# Designing a minibinder for a Pseudomonas DUF1652 protein

The target is a DUF1652 domain-containing protein from an unclassified Pseudomonas.

Target sequence: MFLSALELRNIIESSFLPKRCQCTLSPDLSMTVKVFADGETDQIDLLKTGIDAQQLNGCREINELIATLRSDLQNHYTEPGNTQGMRKAL

Starting binder sequence: NKKKKTKTIEELVKQFEENAKNLPELTKQLKKLGFSPEQIKSIVKAYIKFLESIFKEIEDLYKENGKDGKKLKKLKKKLKKLKKKLKQ

Backbone model:
Amino acid sequence: MFLSALELRNIIESSFLPKRCQCTLSPDLSMTVKVFADGETDQIDLLKTGIDAQQLNGCREINELIATLRSDLQNHYTEPGNTQGMRKAL
Amino acid sequence: NKKKKTKTIEELVKQFEENAKNLPELTKQLKKLGFSPEQIKSIVKAYIKFLESIFKEIEDLYKENGKDGKKLKKLKKKLKKLKKKLKQ
């Protein structure tokens, strides 16, 4: 693995500040990233699972992951679920 | 932590040079995505730590093989320059 588990977690979690972010890395090098909604809530704005940390072999690969997570967060923000019947034609 | 290095010094130097060369582009990508200067500094700091780890691996191989340190000194200067730029 390119970076230590601690270093990778620090990069990813700091990438979303001030939003709370939890990054966990399993023994099989599968990574999960949770980005929480603003405020005092456990609501999750982004949940990304099954990230293969073994593929993070260079600065470019990590940069692309960060970019992907940011983009996914934006997409999840625009589609937070059908809580008020706001599901329009997608 | 087993030592499973079959990489040559040439391969490691190429890795160092390629990642170092890419840093300006990667920084530009982060700016385009709206990351703050403080966030970008933290991320680039981690990338420079990666370069340090490659450098140490090259340094170890030079010591192990008793080779001329001219290339190693050149890489060390480049790493120092990147660290100085990060502080600004």

None of these binders has been made or assayed, so every structure and effect on binding is a computed prediction.

## L30H

Binder L30, in helix 1, rests against target N63. Can histidine take its place?

Result: Predicted affinity is much lower, with no reliable bound arrangement. A polar ring probably fits this spot less well than leucine. The starting binder remains the working design.

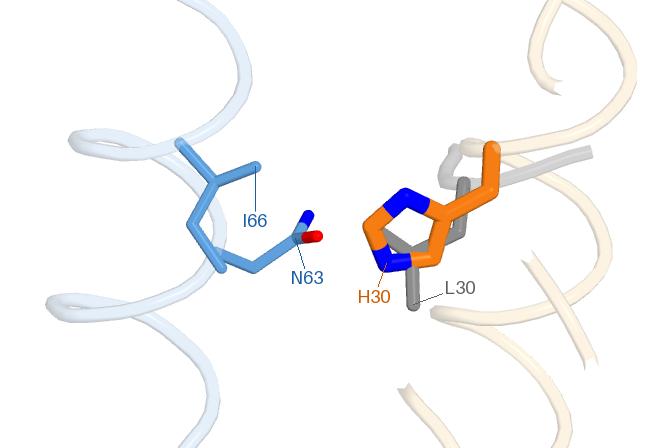
L30H near target N63 and I66, with the old side chain gray, the new one orange and target residues blue. Only one of the repeated predictions is pictured each time, with dashes for its possible hydrogen bonds; the discussion ignores those that don't recur across predictions.

## F35L

F35, in a binder loop, lies against target S15, I66 and R70. What does a smaller leucine do here?

Result: The mutant is predicted to bind more tightly. L35 keeps S15 and R70 but leaves I66, while binder I43 gains target I11. Less bulk may let helix 2 settle against the target. F35L joins the working design.

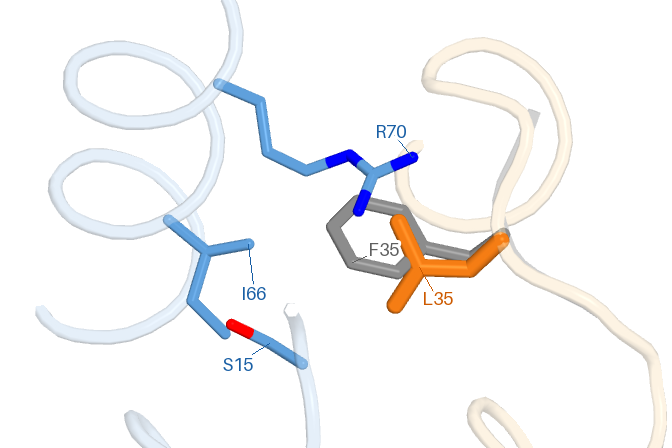
F35L beside target S15, I66 and R70.

## N22W and L33E

In helix 1, binder N22 hydrogen-bonds to target R60, while L33 touches target A67 and forms a backbone hydrogen bond with R70. How do tryptophan and glutamate fare?

Result: The pair comes out far behind in the prediction and finds no dependable placement. Tryptophan may crowd R60, or glutamate may suit the nonpolar A67 poorly. Neither is kept.

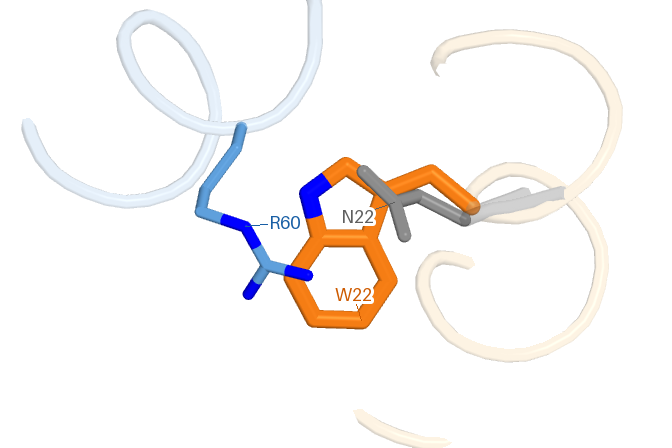
N22W near target R60, with the mutant overlaid on the earlier pose.

## K2N, K67L and L86Y

Binder K2 (helix 1), K67 (a loop) and L86 (helix 3) have no consistent target partners. Does changing them matter?

Result: The modelled interaction gets much weaker, and the binder's position becomes uncertain. Direct contacts do not explain this, though the fold may be disturbed. The changes are dropped.

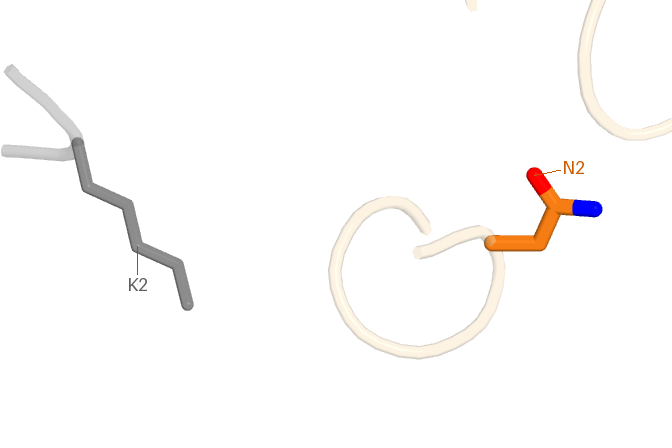
K2N overlaid on the earlier pose, with no target residue near enough to draw.

## S42F, E52A and K83I

Binder S42 and E52 in helix 2 and K83 in helix 3 make no lasting contact with the target. What if all three become nonpolar?

Result: Predicted affinity is higher, and all three changes enter the working design. F42 now lies against target N10 and S14, while A52 and I83 stay uninvolved. The ring's added surface is a plausible cause, but no mutant isolates it.

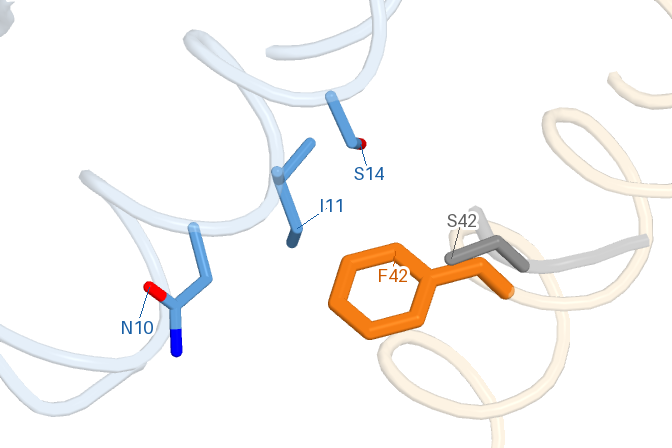
S42F beside target N10, I11 and S14.

## L33I and Y47E

Binder Y47, in helix 2, sits against target C59, I62 and N63 and hydrogen-bonds to N63. Binder L33 meets target A67 and R70. What follows from isoleucine at 33 and glutamate at 47?

Result: This mutant is far inferior by the score and is set aside. No convincing complex emerges. Putting a charge beside C59 and I62 is probably costly, though L33I may contribute.

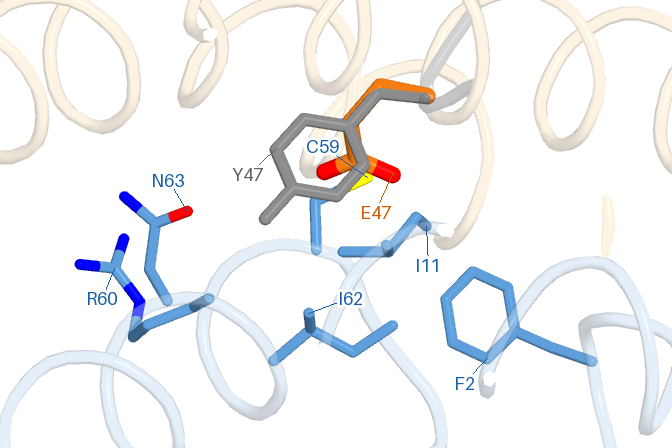
Y47E overlaid on the earlier pose, near target C59, I62 and N63.

## L35F and Q39R

Binder L35 contacts target S15 and R70, and Q39 in helix 2 hydrogen-bonds to the target backbone at S14 and L17. How does restoring phenylalanine work alongside arginine at 39?

Result: The mutant is predicted to bind much more weakly. It docks differently, with F35 off the target and R39 just grazing target N10. Losing glutamine's backbone bonds may compound the return to the less favored phenylalanine. The working design stands.

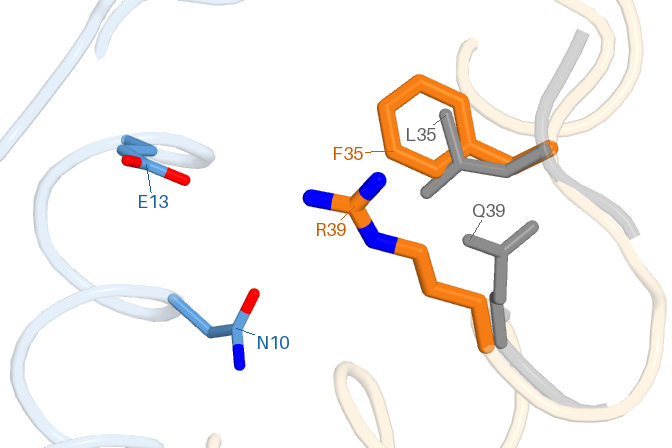
Q39R and L35F with target N10 and E13, the old binder overlaid on the new pose.

## I43Y, Y47V and F50M

Along binder helix 2, I43 touches target I11, Y47 meets target C59, I62 and N63, and F50 covers target F2, L3 and C59. What happens when this face is reshaped?

Result: Predicted affinity is far lower, and the set is rejected. Y43 keeps I11 and M50 keeps F2 and L3, but V47 reaches only C59. Binder Q29 also loses its hydrogen bond to target N63. Valine may be too short, although the three effects cannot be separated.

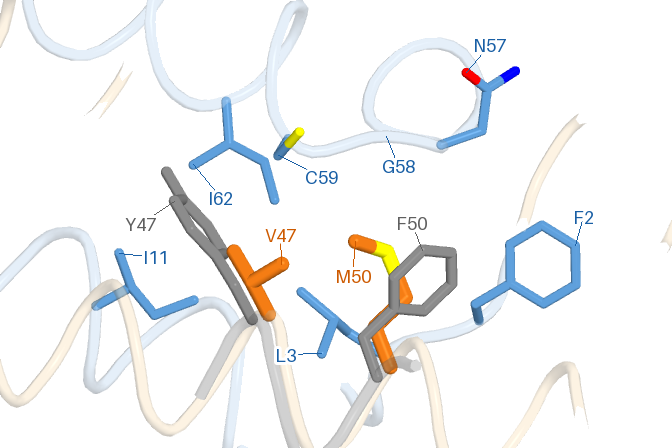
F50M and Y47V among target F2, L3, I11, C59 and I62.

## N19H, L26Y and L35Y

In helix 1, binder N19 hydrogen-bonds to the backbone of target C59, and L26 nestles against target C59, R60 and N63. Binder L35 meets target S15 and R70. How do rings at these positions fare?

Result: The modelled interaction gets far weaker, so none is kept. The binder shifts: H19 bonds to target N63, Y26 moves to target S14, S15, L17 and R70, and Y35 loses contact. The original arrangement may lack room for this bulk.

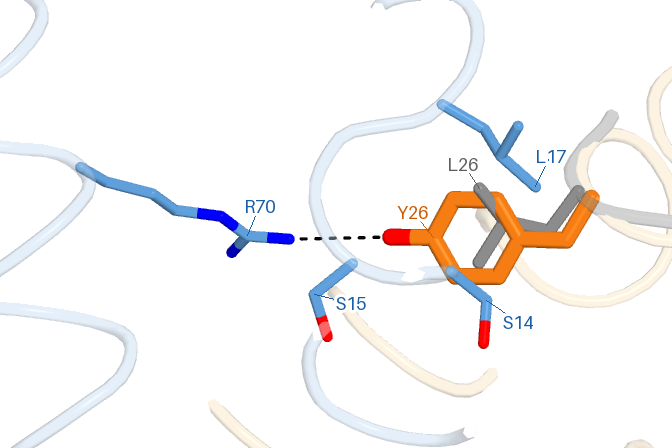
L26Y with target S14, S15, L17 and R70, the old binder overlaid on the new pose.

## N22D and F50M

Binder N22 hydrogen-bonds to target R60, and F50 lies against target F2, L3 and C59. What do aspartate and methionine bring?

Result: The pair comes out ahead in the prediction and joins the working design. D22 forms a salt bridge with R60, M50 contacts target L3, G58 and C59, and binder S53 gains target F2. Charge pairing and methionine's flexibility may both help. The earlier setback involving F50M therefore probably came from its companion changes.

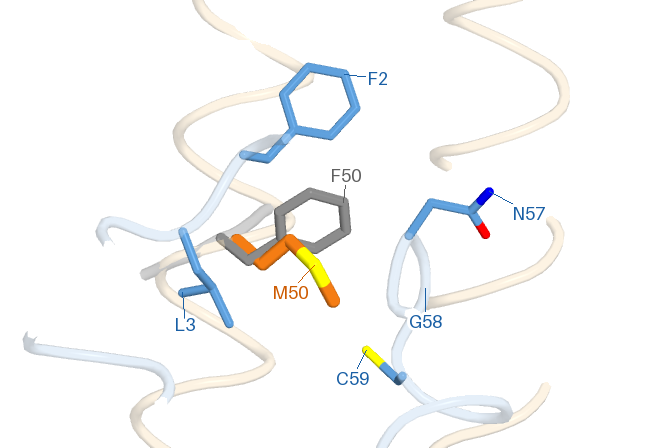
F50M near target F2, L3, G58 and C59.

## L33R

Binder L33 touches target A67 and shares a backbone hydrogen bond with R70. Does arginine suit this position?

Result: Predicted affinity is much lower, and no trustworthy docking is found. A positive charge near R70 may be repelled, while leucine's nonpolar contact is given up. L33 stays.

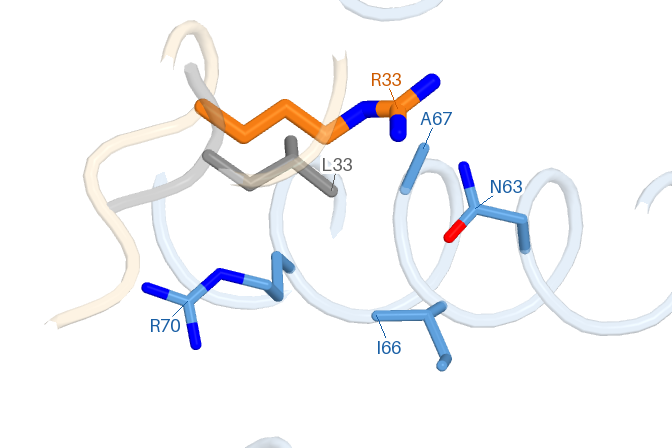
L33R beside target N63, I66, A67 and R70.

## L33Q, Y47L and F55Y

Binder L33 meets target A67 and R70, and Y47 meets target C59, I62 and N63. Binder F55, in helix 2, has no regular target partner. What is the net effect of changing all three?

Result: The prediction is about level, and the working design is unchanged. Q33 adds a hydrogen bond to R70 and binder Q15 gains target F2, but L47 keeps only C59. Binder E25 and L26 lose target R60, and L26 loses its backbone bond with N63. Gains may offset losses.

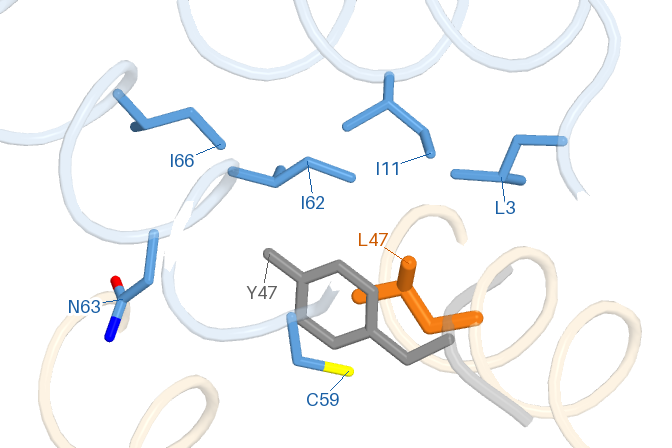
Y47L among target I11, C59, I62 and N63.

## F42L, Y47S and M50A

Binder F42 covers target N10 and S14; Y47 covers C59, I62 and N63; and M50 covers L3, G58 and C59. What if all three shrink?

Result: By the score, the mutant is far inferior and is discarded. L42 and S47 only skim the target, A50 touches target F2, and binder E25 loses its salt bridge to target R60. The shorter side chains probably leave the interface underfilled.

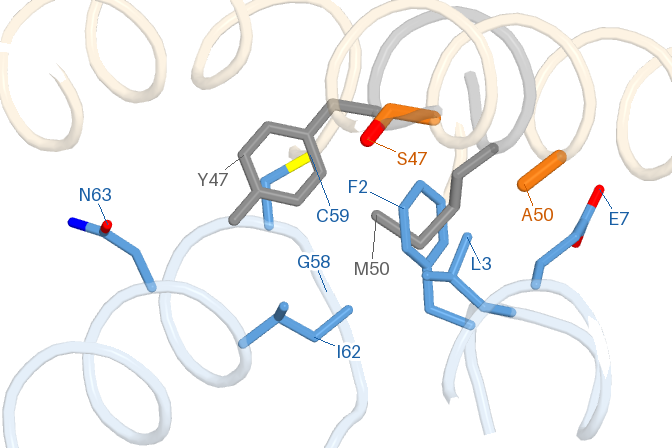
Y47S and M50A near target F2, L3, C59, I62 and N63.

## T8R, Q15M and L26V

In binder helix 1, T8 has no stable contact, Q15 brushes target F2 and N57, and L26 meets target C59, R60 and N63. How do arginine, methionine and valine compare?

Result: The modelled interaction gets stronger, and the working design takes all three. M15 settles against F2, which R8 only grazes. V26 keeps C59 and N63 but leaves R60. Binder Y47 loses its bond to the N63 backbone, and M50 leaves C59. Better nonpolar cover for F2 may outweigh these losses, though no change is tested alone.

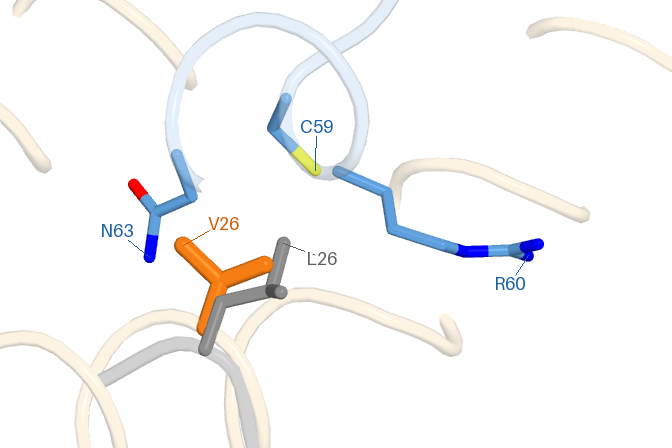
L26V beside target C59, R60 and N63.

## L35Y and M50L

Binder L35 contacts target S15 and R70, while M50 now contacts target F2, L3 and G58. What do tyrosine and leucine do in their places?

Result: Much weaker binding is predicted, so both are dropped. Y35 adds a hydrogen bond to the S15 backbone, but L50 loses F2. Binder N19 loses packing against target C59, L33 its bond with R70, and I43 its contact with I11. A ring at 35 or branching at 50 may nudge the helices out of place.

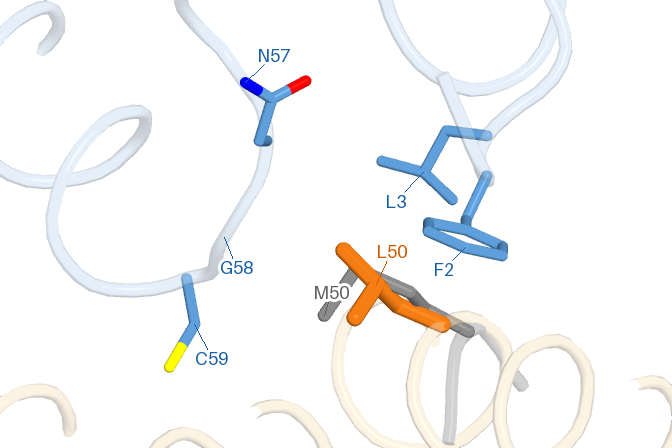
M50L near target F2, L3 and G58.

## K77A

Binder K77, in helix 3, does not consistently touch the target. Does removing its charge matter?

Result: Predicted affinity is essentially unchanged, probably because alanine also stays out of the interface. The working design keeps K77.

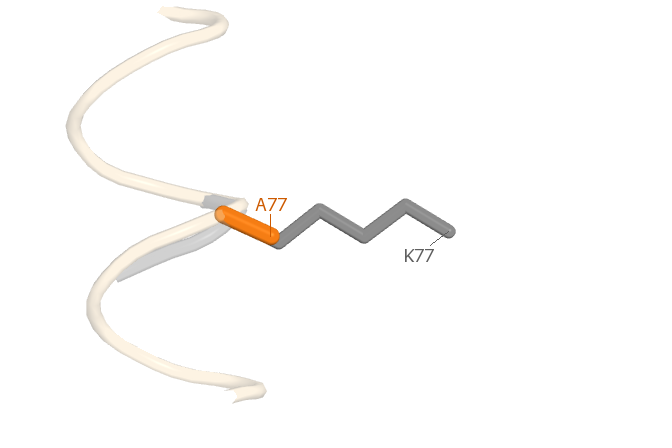
K77A, with no target residue within drawing range.

## E10K and K80D

Binder E10 in helix 1 and K80 in helix 3 both lack persistent target contacts. What does reversing their charges do?

Result: The mutant roughly ties in the prediction and is not adopted. Neither new residue engages the target, which likely accounts for the tie.

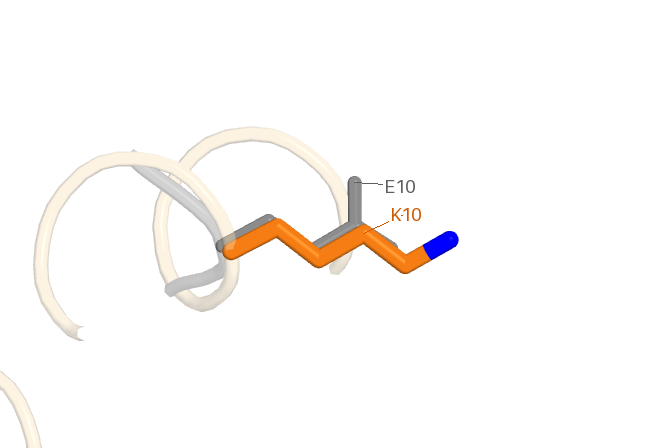
E10K, with no target residue close enough to show.

## L33Q

Binder L33 still rests on target A67, with a backbone hydrogen bond to R70. How does glutamine fare on its own?

Result: It comes out behind in the prediction, and L33 remains. Q33 keeps both contacts but lacks the extra R70 bond seen earlier. Binder N19 gains target F2, while binder L12, Y47 and M50 lose packing against target F2, N63 and G58, respectively. The polar side chain may subtly alter how the binder sits.

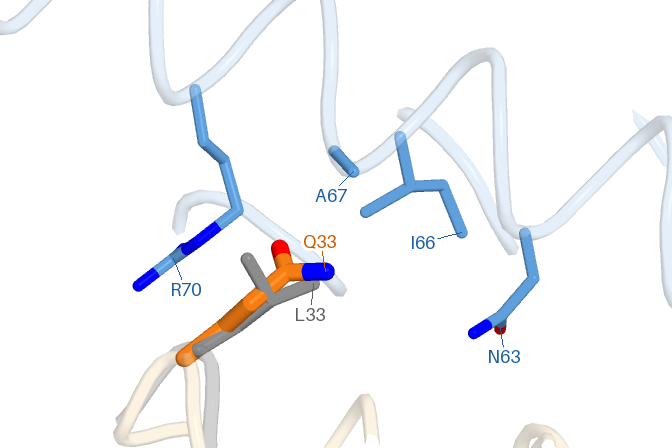
L33Q beside target N63, I66, A67 and R70.

## M50F

Binder M50 touches target F2, L3 and G58. What happens when the original phenylalanine returns?

Result: Predicted affinity is lower, so M50 stays. F50 keeps F2 and L3 but loses G58, and binder L12, S53 and E57 all lose target F2. The rigid ring may keep F2 from settling among these neighbors.

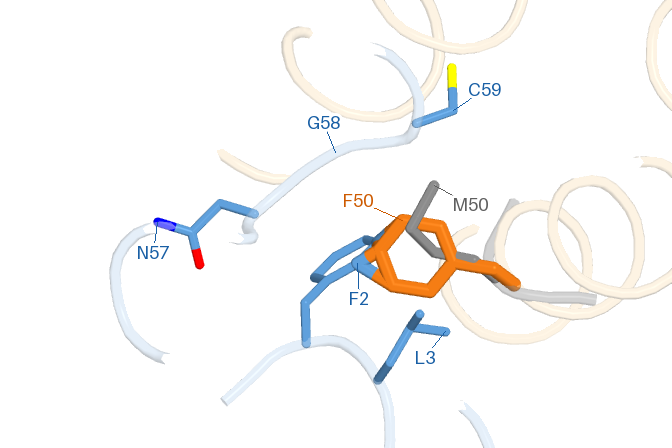
M50F near target F2, L3, G58 and C59.

## The final design

The best design overall carries T8R, Q15M, N22D, L26V, F35L, S42F, F50M, E52A and K83I. It is far superior to the starting binder by the score, and its interface is modelled with confidence.

Final binder sequence: NKKKKTKRIEELVKMFEENAKDLPEVTKQLKKLGLSPEQIKFIVKAYIKMLASIFKEIEDLYKENGKDGKKLKKLKKKLKKLIKKLKQ

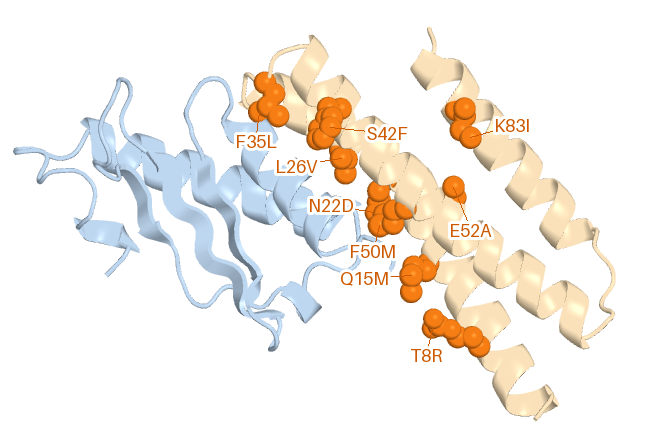
The final complex, with the target pale blue, the binder pale orange and side chains that differ from the start as orange spheres.

## What this target wants from a binder

The predictions favor a well-filled, mostly nonpolar face on binder helix 2. F42 covers target N10 and S14, I43 and A46 meet target I11, and Y47 spans target C59, I62 and N63. Flexible methionine is preferred to phenylalanine at 50, where it joins binder L12, M15, S53, I54 and E57 around target F2.

On binder helix 1 and the following loop, they favor modest aliphatic side chains: valine at 26 and leucine at 30, 33 and 35. The favored polar residues have specific partners. Binder D22 pairs with target R60, Q29 bonds to target N63, and N19 and Q39 bond to the target backbone.

The predictions argue against histidine at binder position 30, arginine or glutamine at 33, and aromatic rings at 35. Small or charged residues at 47 also look risky, although they appear only alongside other changes. Positions away from the interface can be neutral, but changing them can also sharply lower predicted affinity.